Client: How does this 63-residue minibinder sit on its target, the chemotaxis protein CheW from Geoalkalibacter?

Target: MGQILIFGLAGELYGLEIRCVQEVVVASRLHPVPRAPAALLGAINFHGSVVPVLDLGAWLGFPGSARDPRVIVLADAQARLALAVDHIRRIVSPAADEIFSCADAEAAEYCIQAVFHWDGAVVNLLDVARLTASLESLAVG

Starting design: PSNPKPLKLMARMVLPGDIEDVEAYFELFEDFLEEFFDDDTEEAKEIIKEYKENFEEVLEELQ

Co-folded model of the target and the binder:
């Protein structure tokens, strides 16, 4: 498990593997998408592509709080999607034996694949594949 | 260039809403694309065509 980008959602710490991150950019021109639900904040023009910006906290059911002016653009292999989060923190490198896989239903509901401790707190490692699958199944339900 | 995955995701997020007039909705989305591409109407026309296809595909999945 390489480097992890840590960010905040509703007072909790989350992490993303850096291999899943293409770029962190300031979302200065966020274009509202017509008739979109609140969790779809809009779209950005990322190097000529339309990239939707998801309010990750809203999608996971957290109450609103602060919003970092930057968004996390996911690597194309994951999805053409950007995540808006409360606070982008820093990159850390936990040892593999400090990371503990999660398989219970509650972890799956919040798109958590694993956890680790950092600086006295628990960091929830985001399951990007589960997140994108939940978005692709939305209209079916 | 084609953006099938992001456009399909957008359609999936919009369709649970109450869209009574699909033609009027597509006009709104085309206007959004024109603004998005700084009034490049040819680019917007290409993308709206793909979006309509993705939108109809998602709608069929609901049925």
């Amino acid at each position: 498990m390489g480097q992890i980008l840590i960010f905040g959602l509703a007072g909790e710490l989350y992490g993303l593997e850096i291999r899943c991150v293409q770029e962190v950019v300031v979302a200065s021109r966020l274009h509202p998408v017509p008739r979109a639900p609140a969790a779809l904040l809009g779209a950005i023009n990322f190097h000529g592509s339309v990239v939707p910006v998801l309010d990750l906290g809203a999608w996971l059911g957290f109450p609103g709080s602060a919003r970092d002016p930057r968004v996390i653009v996911l690597a194309d292999a994951q999805a053409r999607l950007a995540l808006a989060v409360d606070h982008i923190r820093r990159i850390v490198s936990p040892a593999a034996d400090e990371i503990f896989s999660c398989a219970d239903a509650e972890a799956a509901e919040y798109c958590i694949q694993a956890v680790f401790h950092w600086d006295g707190a628990v960091v929830n490692l985001l399951d990007v594949a589960r997140l994108t699958a939940s978005l692709e199944s939305l209209a079916v339900g | 260039p084609s953006n099938p995955k992001p456009l399909k995701l957008m359609a999936r997020m919009v369709l649970p809403g109450d869209i009574e007039d699909v033609e009027a909705y597509f006009e709104l989305f085309e206007d959004f694309l024109e603004e998005f591409f700084d009034d490049d109407t040819e680019e917007a026309k290409e993308i709206i065509k793909e979006y309509k296809e993705n939108f109809e595909e998602v709608l069929e999945e609901l049925q």

Consultant: The binder's first helix lays L9, M10 and M13 against a nonpolar patch that includes target P52, L40 and L135. Its second helix presents aromatic side chains to the target's H31–R35 loop and the strands bearing N45 and V50. Every structure here, and every gain, loss or tie, is computed rather than measured.

Client: What verdict would you give I19Y for binding the target?

Consultant: Strongly unfavourable; predicted binding falls sharply. Binder I19 sits in a loop and only grazes target R35, yet with tyrosine no reliable bound arrangement emerges. The ring may disturb the loop, but so faint a contact doesn't explain the loss. The starting design stays.

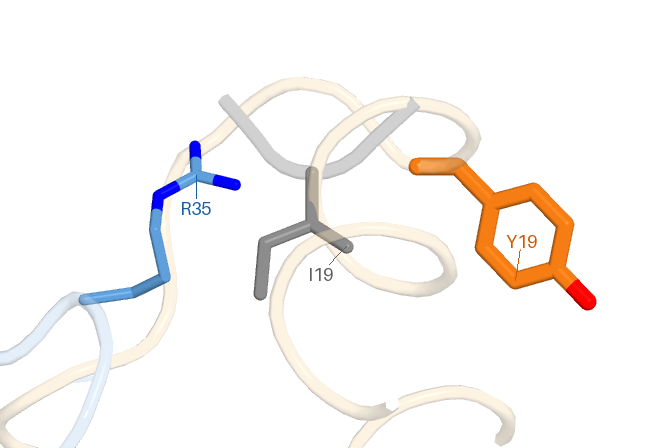
I19Y laid onto the earlier design's pose near target R35, with the old side chain gray, the new one orange and target residues blue. Only one of the repeated predictions is pictured each time, with dashes for its possible hydrogen bonds; the discussion ignores those that don't recur across predictions.

Client: Say whether P6G raises binding.

Consultant: It does, by a large predicted margin. Binder P6, just before the first helix, rests on target P52 and R80, whereas glycine only brushes those and V50. Binder V14 also leaves target A36, and binder D18 loses its backbone hydrogen bond to target R35. These losses don't explain a gain; perhaps a freer backbone lets the helix settle better. This becomes the running best.

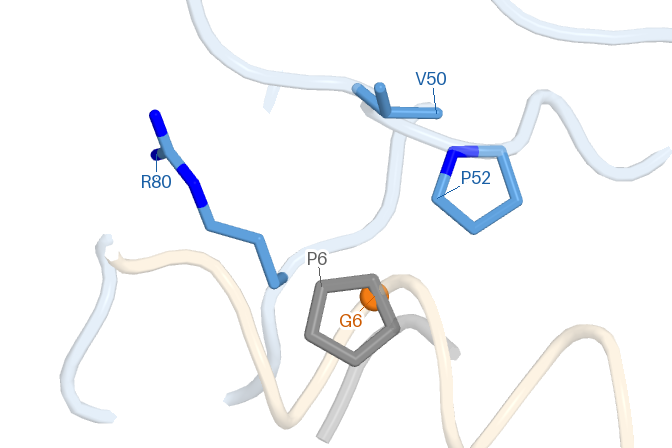
P6G beside target V50, P52 and R80.

Client: Would the L62Y variant be preferred over the running best for engaging the target?

Consultant: No, the running best is predicted to bind better. Leucine and tyrosine both lean on target A139 from the end of the binder's third helix. The larger, more polar ring finds no new partner, though that alone doesn't account for the drop. L62 stays.

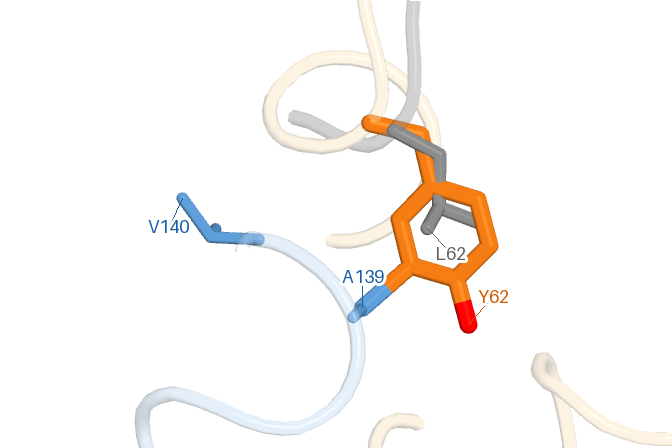
L62Y beside target A139 and V140.

Client: Does F37V weaken binding?

Consultant: Yes, severely, in the prediction. Binder F37 reaches from the second helix to target V50, and with valine the complex has no dependable placement. Valine is shorter and less comfortable in a helix, so it probably cannot span that gap. F37 is kept.

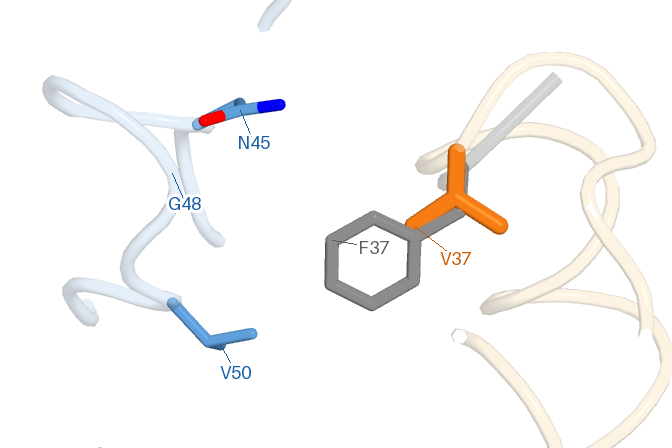
F37V with target N45, G48 and V50.

Client: Does the M13L/E60K variant bind more tightly or more loosely than the running best?

Consultant: Far more loosely, as modelled, with no convincing bound pose. Binder M13 nestles among target P37, L40, L135 and L138, while E60, in the third helix, has no lasting target contact. That makes branched leucine the likelier culprit, but the charge reversal cannot be cleared. Neither is kept.

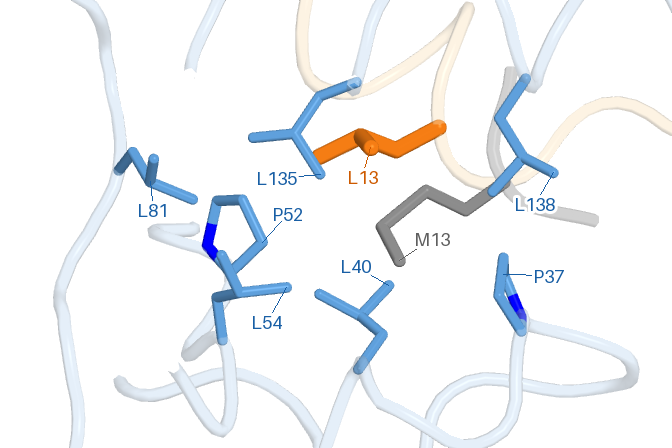
M13L amid target P37, L40, P52, L54, L81, L135 and L138.

Client: Does the L28P/E35N variant lose or gain affinity relative to the running best?

Consultant: It loses a great deal of predicted affinity. In the binder's second helix, L28 lies against target P34 and E35 forms a salt bridge with target R29; the variant has no credible docking. Proline could break the helix and asparagine removes the charge, so either may contribute. Both are dropped.

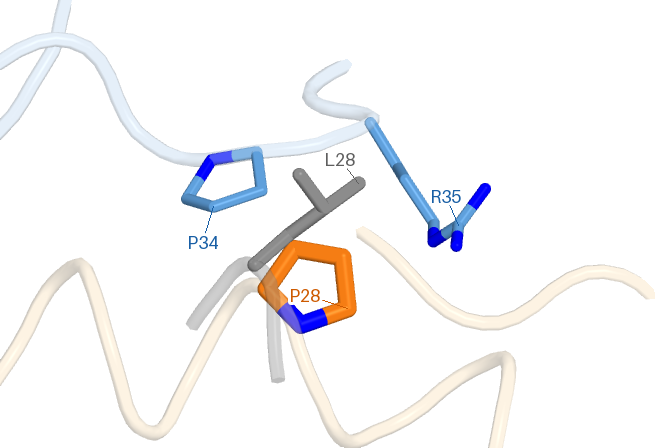
L28P near target P34 and R35.

Client: What is your verdict on L9W/I19D?

Consultant: Very unfavourable; computed binding goes far down, and the binder's placement becomes uncertain. Binder L9 meets target L135, where tryptophan may be too bulky. Aspartate also puts a charge into the binder loop that skims target R35. The effects can't be separated, and the running best stands.

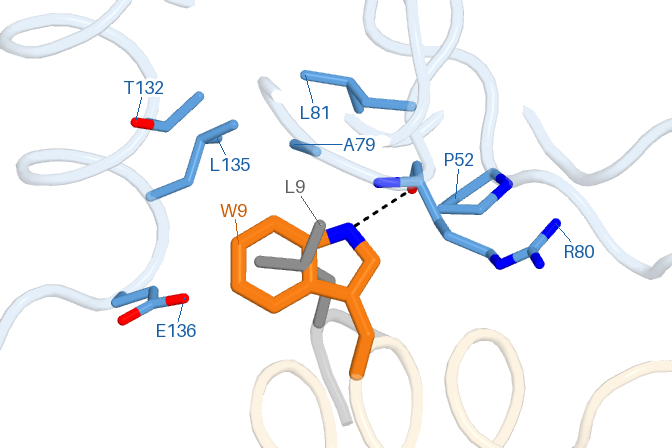
L9W with target P52, A79, R80, L81, T132, L135 and E136.

Client: Does E35T raise binding?

Consultant: It doesn't; it lowers predicted binding. Binder E35's salt bridge to target R29 gives way to a backbone hydrogen bond with the same residue. A short, neutral side chain presumably suits that arginine less well than an acid does. E35 remains.

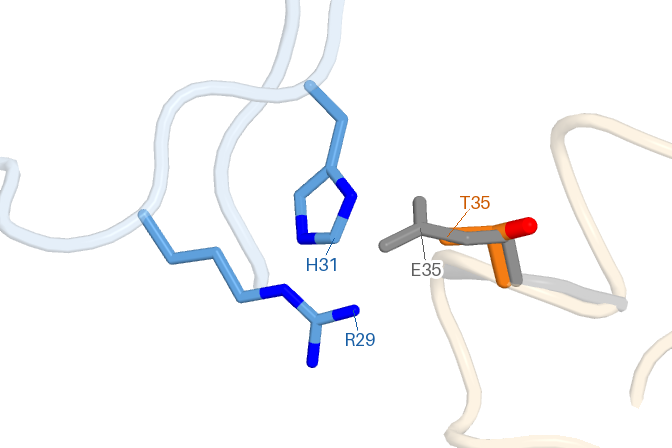
E35T beside target R29 and H31.

Client: Would M13I be preferred over the running best?

Consultant: No, the running best is expected to bind far better. Binder M13's fit among target P37, L40, L135 and L138 is replaced by no trustworthy pose at all. Isoleucine is just as nonpolar, so shape seems to matter: a flexible, unbranched chain may enter where branched ones cannot, which also fits the round with leucine. M13 stays.

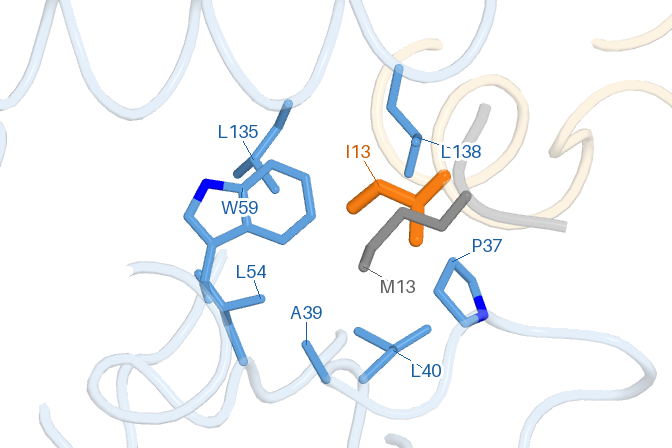
M13I amid target P37, A39, L40, L54, W59, L135 and L138.

Client: Does L9Y weaken binding?

Consultant: Yes, heavily, by prediction. Binder L9 sits against target L135, but the tyrosine variant finds no clear way to dock. Taken with the tryptophan variant, this suggests too little room for an aromatic ring beside that target helix. L9 is retained.

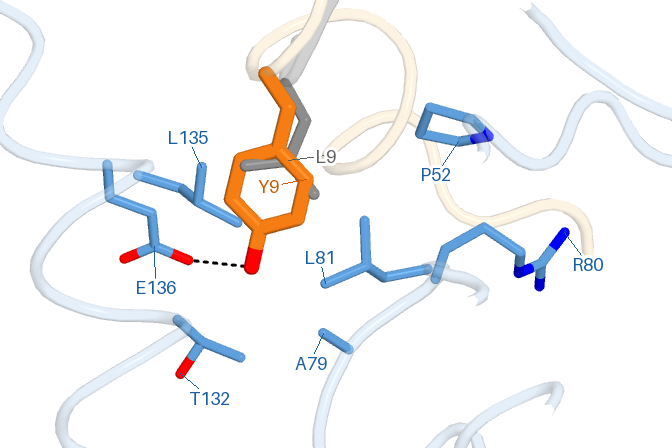
L9Y with target P52, A79, R80, L81, T132, L135 and E136.

Client: Does M10I bind more tightly or more loosely than the running best?

Consultant: More tightly, as modelled. Binder M10 spreads from the first helix across target V33, V50 and P52, while isoleucine concentrates on P52. Its compact, stiffer shape may seat better there, although the contacts alone don't explain the gain. M10I joins P6G in the running best.

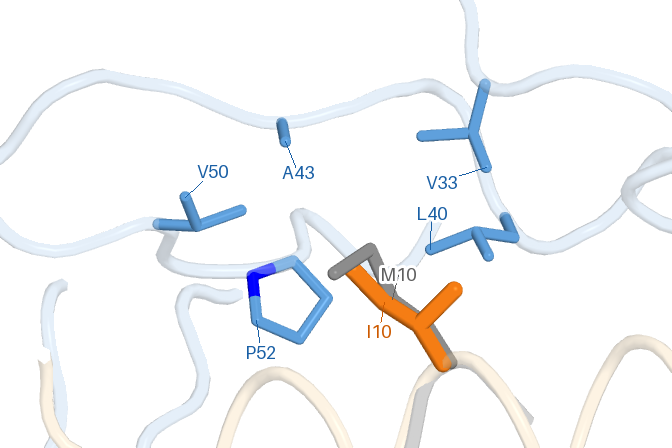
M10I with target V33, L40, A43, V50 and P52.

Client: Does I10L/E61D lose or gain affinity?

Consultant: It suffers a large predicted loss. Leucine at binder position 10 keeps target P52 and adds V33 and L40, while D61 gives up E61's faint touch on target A139. Binder Y25 gains a hydrogen bond to target P34's backbone. However, binder M13 leaves target L54, binder V14 leaves target R35, and binder E35 loses a hydrogen bond to target H31. Leucine may nudge the first helix out of place, but neither mutation is isolated. Both are discarded.

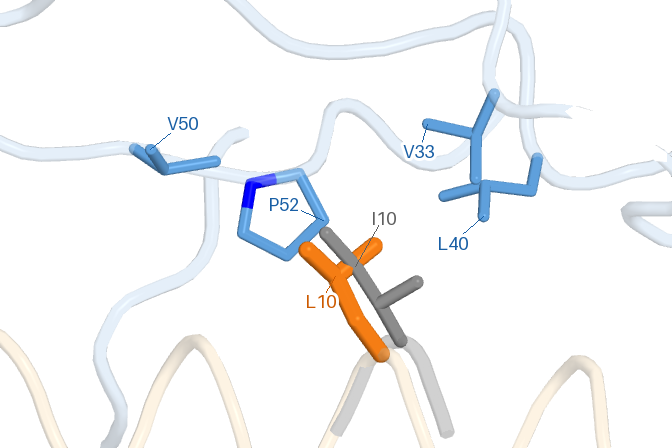
I10L with target V33, L40, V50 and P52.

Client: What verdict would you give F32M/F36M?

Consultant: Favourable; predicted binding goes up. Binder M32 keeps target H31 and V33 but releases P32 and P34, while binder M36 retains phenylalanine's partners, target H31, A43, I44, N45 and V50. Binder F29 now reaches target V33. Binder E35 trades its hydrogen bond to target H31 for packing against it, and gains a backbone hydrogen bond to target R29. Flexible methionines may let the second helix lie more snugly. The credit belongs to the pair, and both enter the running best.

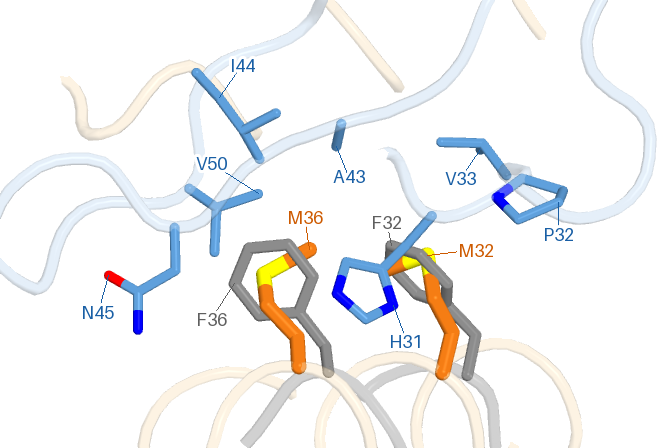
F32M and F36M with target H31, P32, V33, A43, I44, N45 and V50.

Client: Say whether I19V/E35D raises binding.

Consultant: It doesn't; computed binding is about flat. Valine loses binder I19's marginal contact with target R35. Binder D35 keeps the charge, the backbone hydrogen bond to target R29 and the packing on H31, and adds a hydrogen bond to H31. These conservative changes seem tolerated together, or may cancel out. Neither is carried forward.

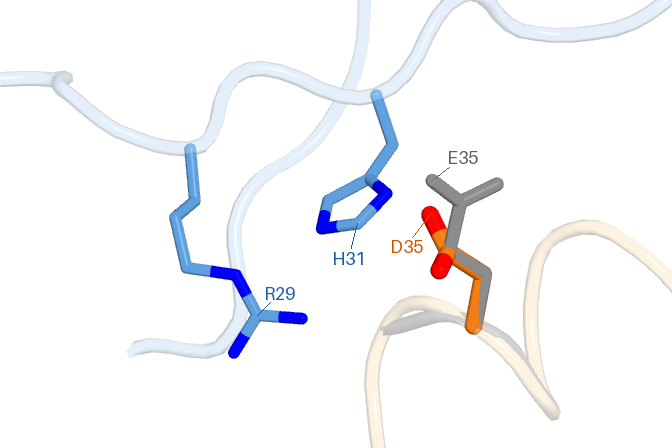
E35D beside target R29 and H31.

Client: Would M32G be preferred over the running best?

Consultant: No, the running best has the better predicted binding. Binder M32 covers target H31 and V33, whereas glycine hardly reaches H31. Lost packing and a floppier helix probably outweigh a new contact between binder N3 and target R80. M32 stays.

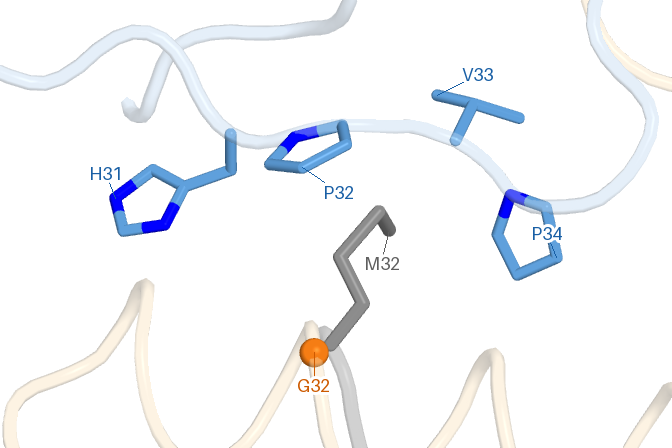
M32G with target H31, P32, V33 and P34.

Client: Does P16V weaken binding?

Consultant: No, predicted binding looks essentially unaffected. Binder P16, in the loop after the first helix, has no persistent target partner. Valine touches target L138, and binder I19 settles against target R35, but these peripheral additions apparently bring no net benefit. P16 is kept.

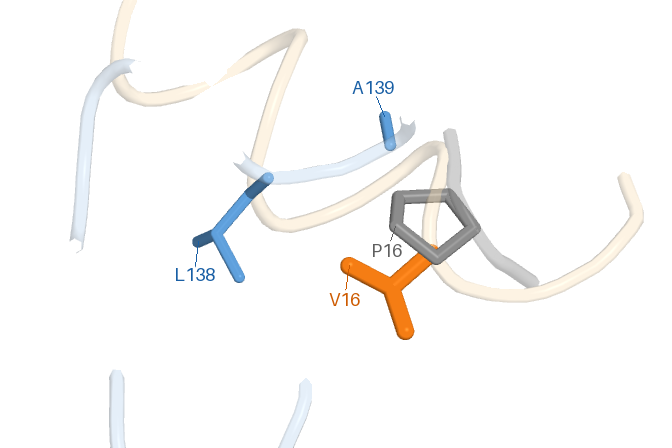
P16V beside target L138 and A139.

Client: Which design comes out best overall?

Consultant: The one carrying P6G/M10I/F32M/F36M. It is predicted to bind far better than the start, with a confidently modelled interface.

Final design: PSNPKGLKLIARMVLPGDIEDVEAYFELFEDMLEEMFDDDTEEAKEIIKEYKENFEEVLEELQ

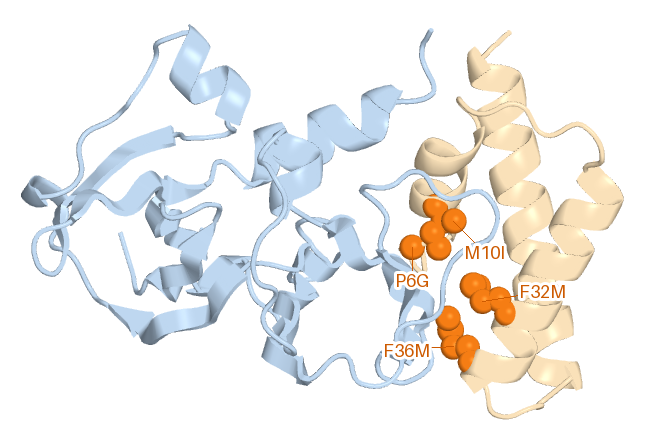
The whole final complex, with the target pale blue, the binder pale orange and side chains that differ from the start as orange spheres.

Client: So what does this target want from a binder?

Consultant: The predictions favor well-fitted nonpolar side chains on the first two helices. On the first, that means leucine at binder position 9 against target P52, L81 and L135, isoleucine at 10 on target P52, and methionine at 13 among target P37, L40, L54, L135 and L138. Glycine beats proline at binder position 6.

On the second, they favor methionines together at binder positions 32 and 36, covering target H31, V33 and the strands around N45 and V50, with phenylalanine at 37 and an acid at 35 near target R29 and H31. Binder Y25, L28 and F29 cradle target P34 and binder D38 pairs with target R29, though none is varied alone.

They disfavor tyrosine at binder positions 9, 19 and 62, isoleucine at 13, glycine at 32, threonine at 35 and valine at 37. Tryptophan at 9, leucine at 10 or 13 and proline at 28 are suspect, but appear only alongside other mutations. Extra contacts alone are no promise of better predicted binding; side-chain shape seems to matter more.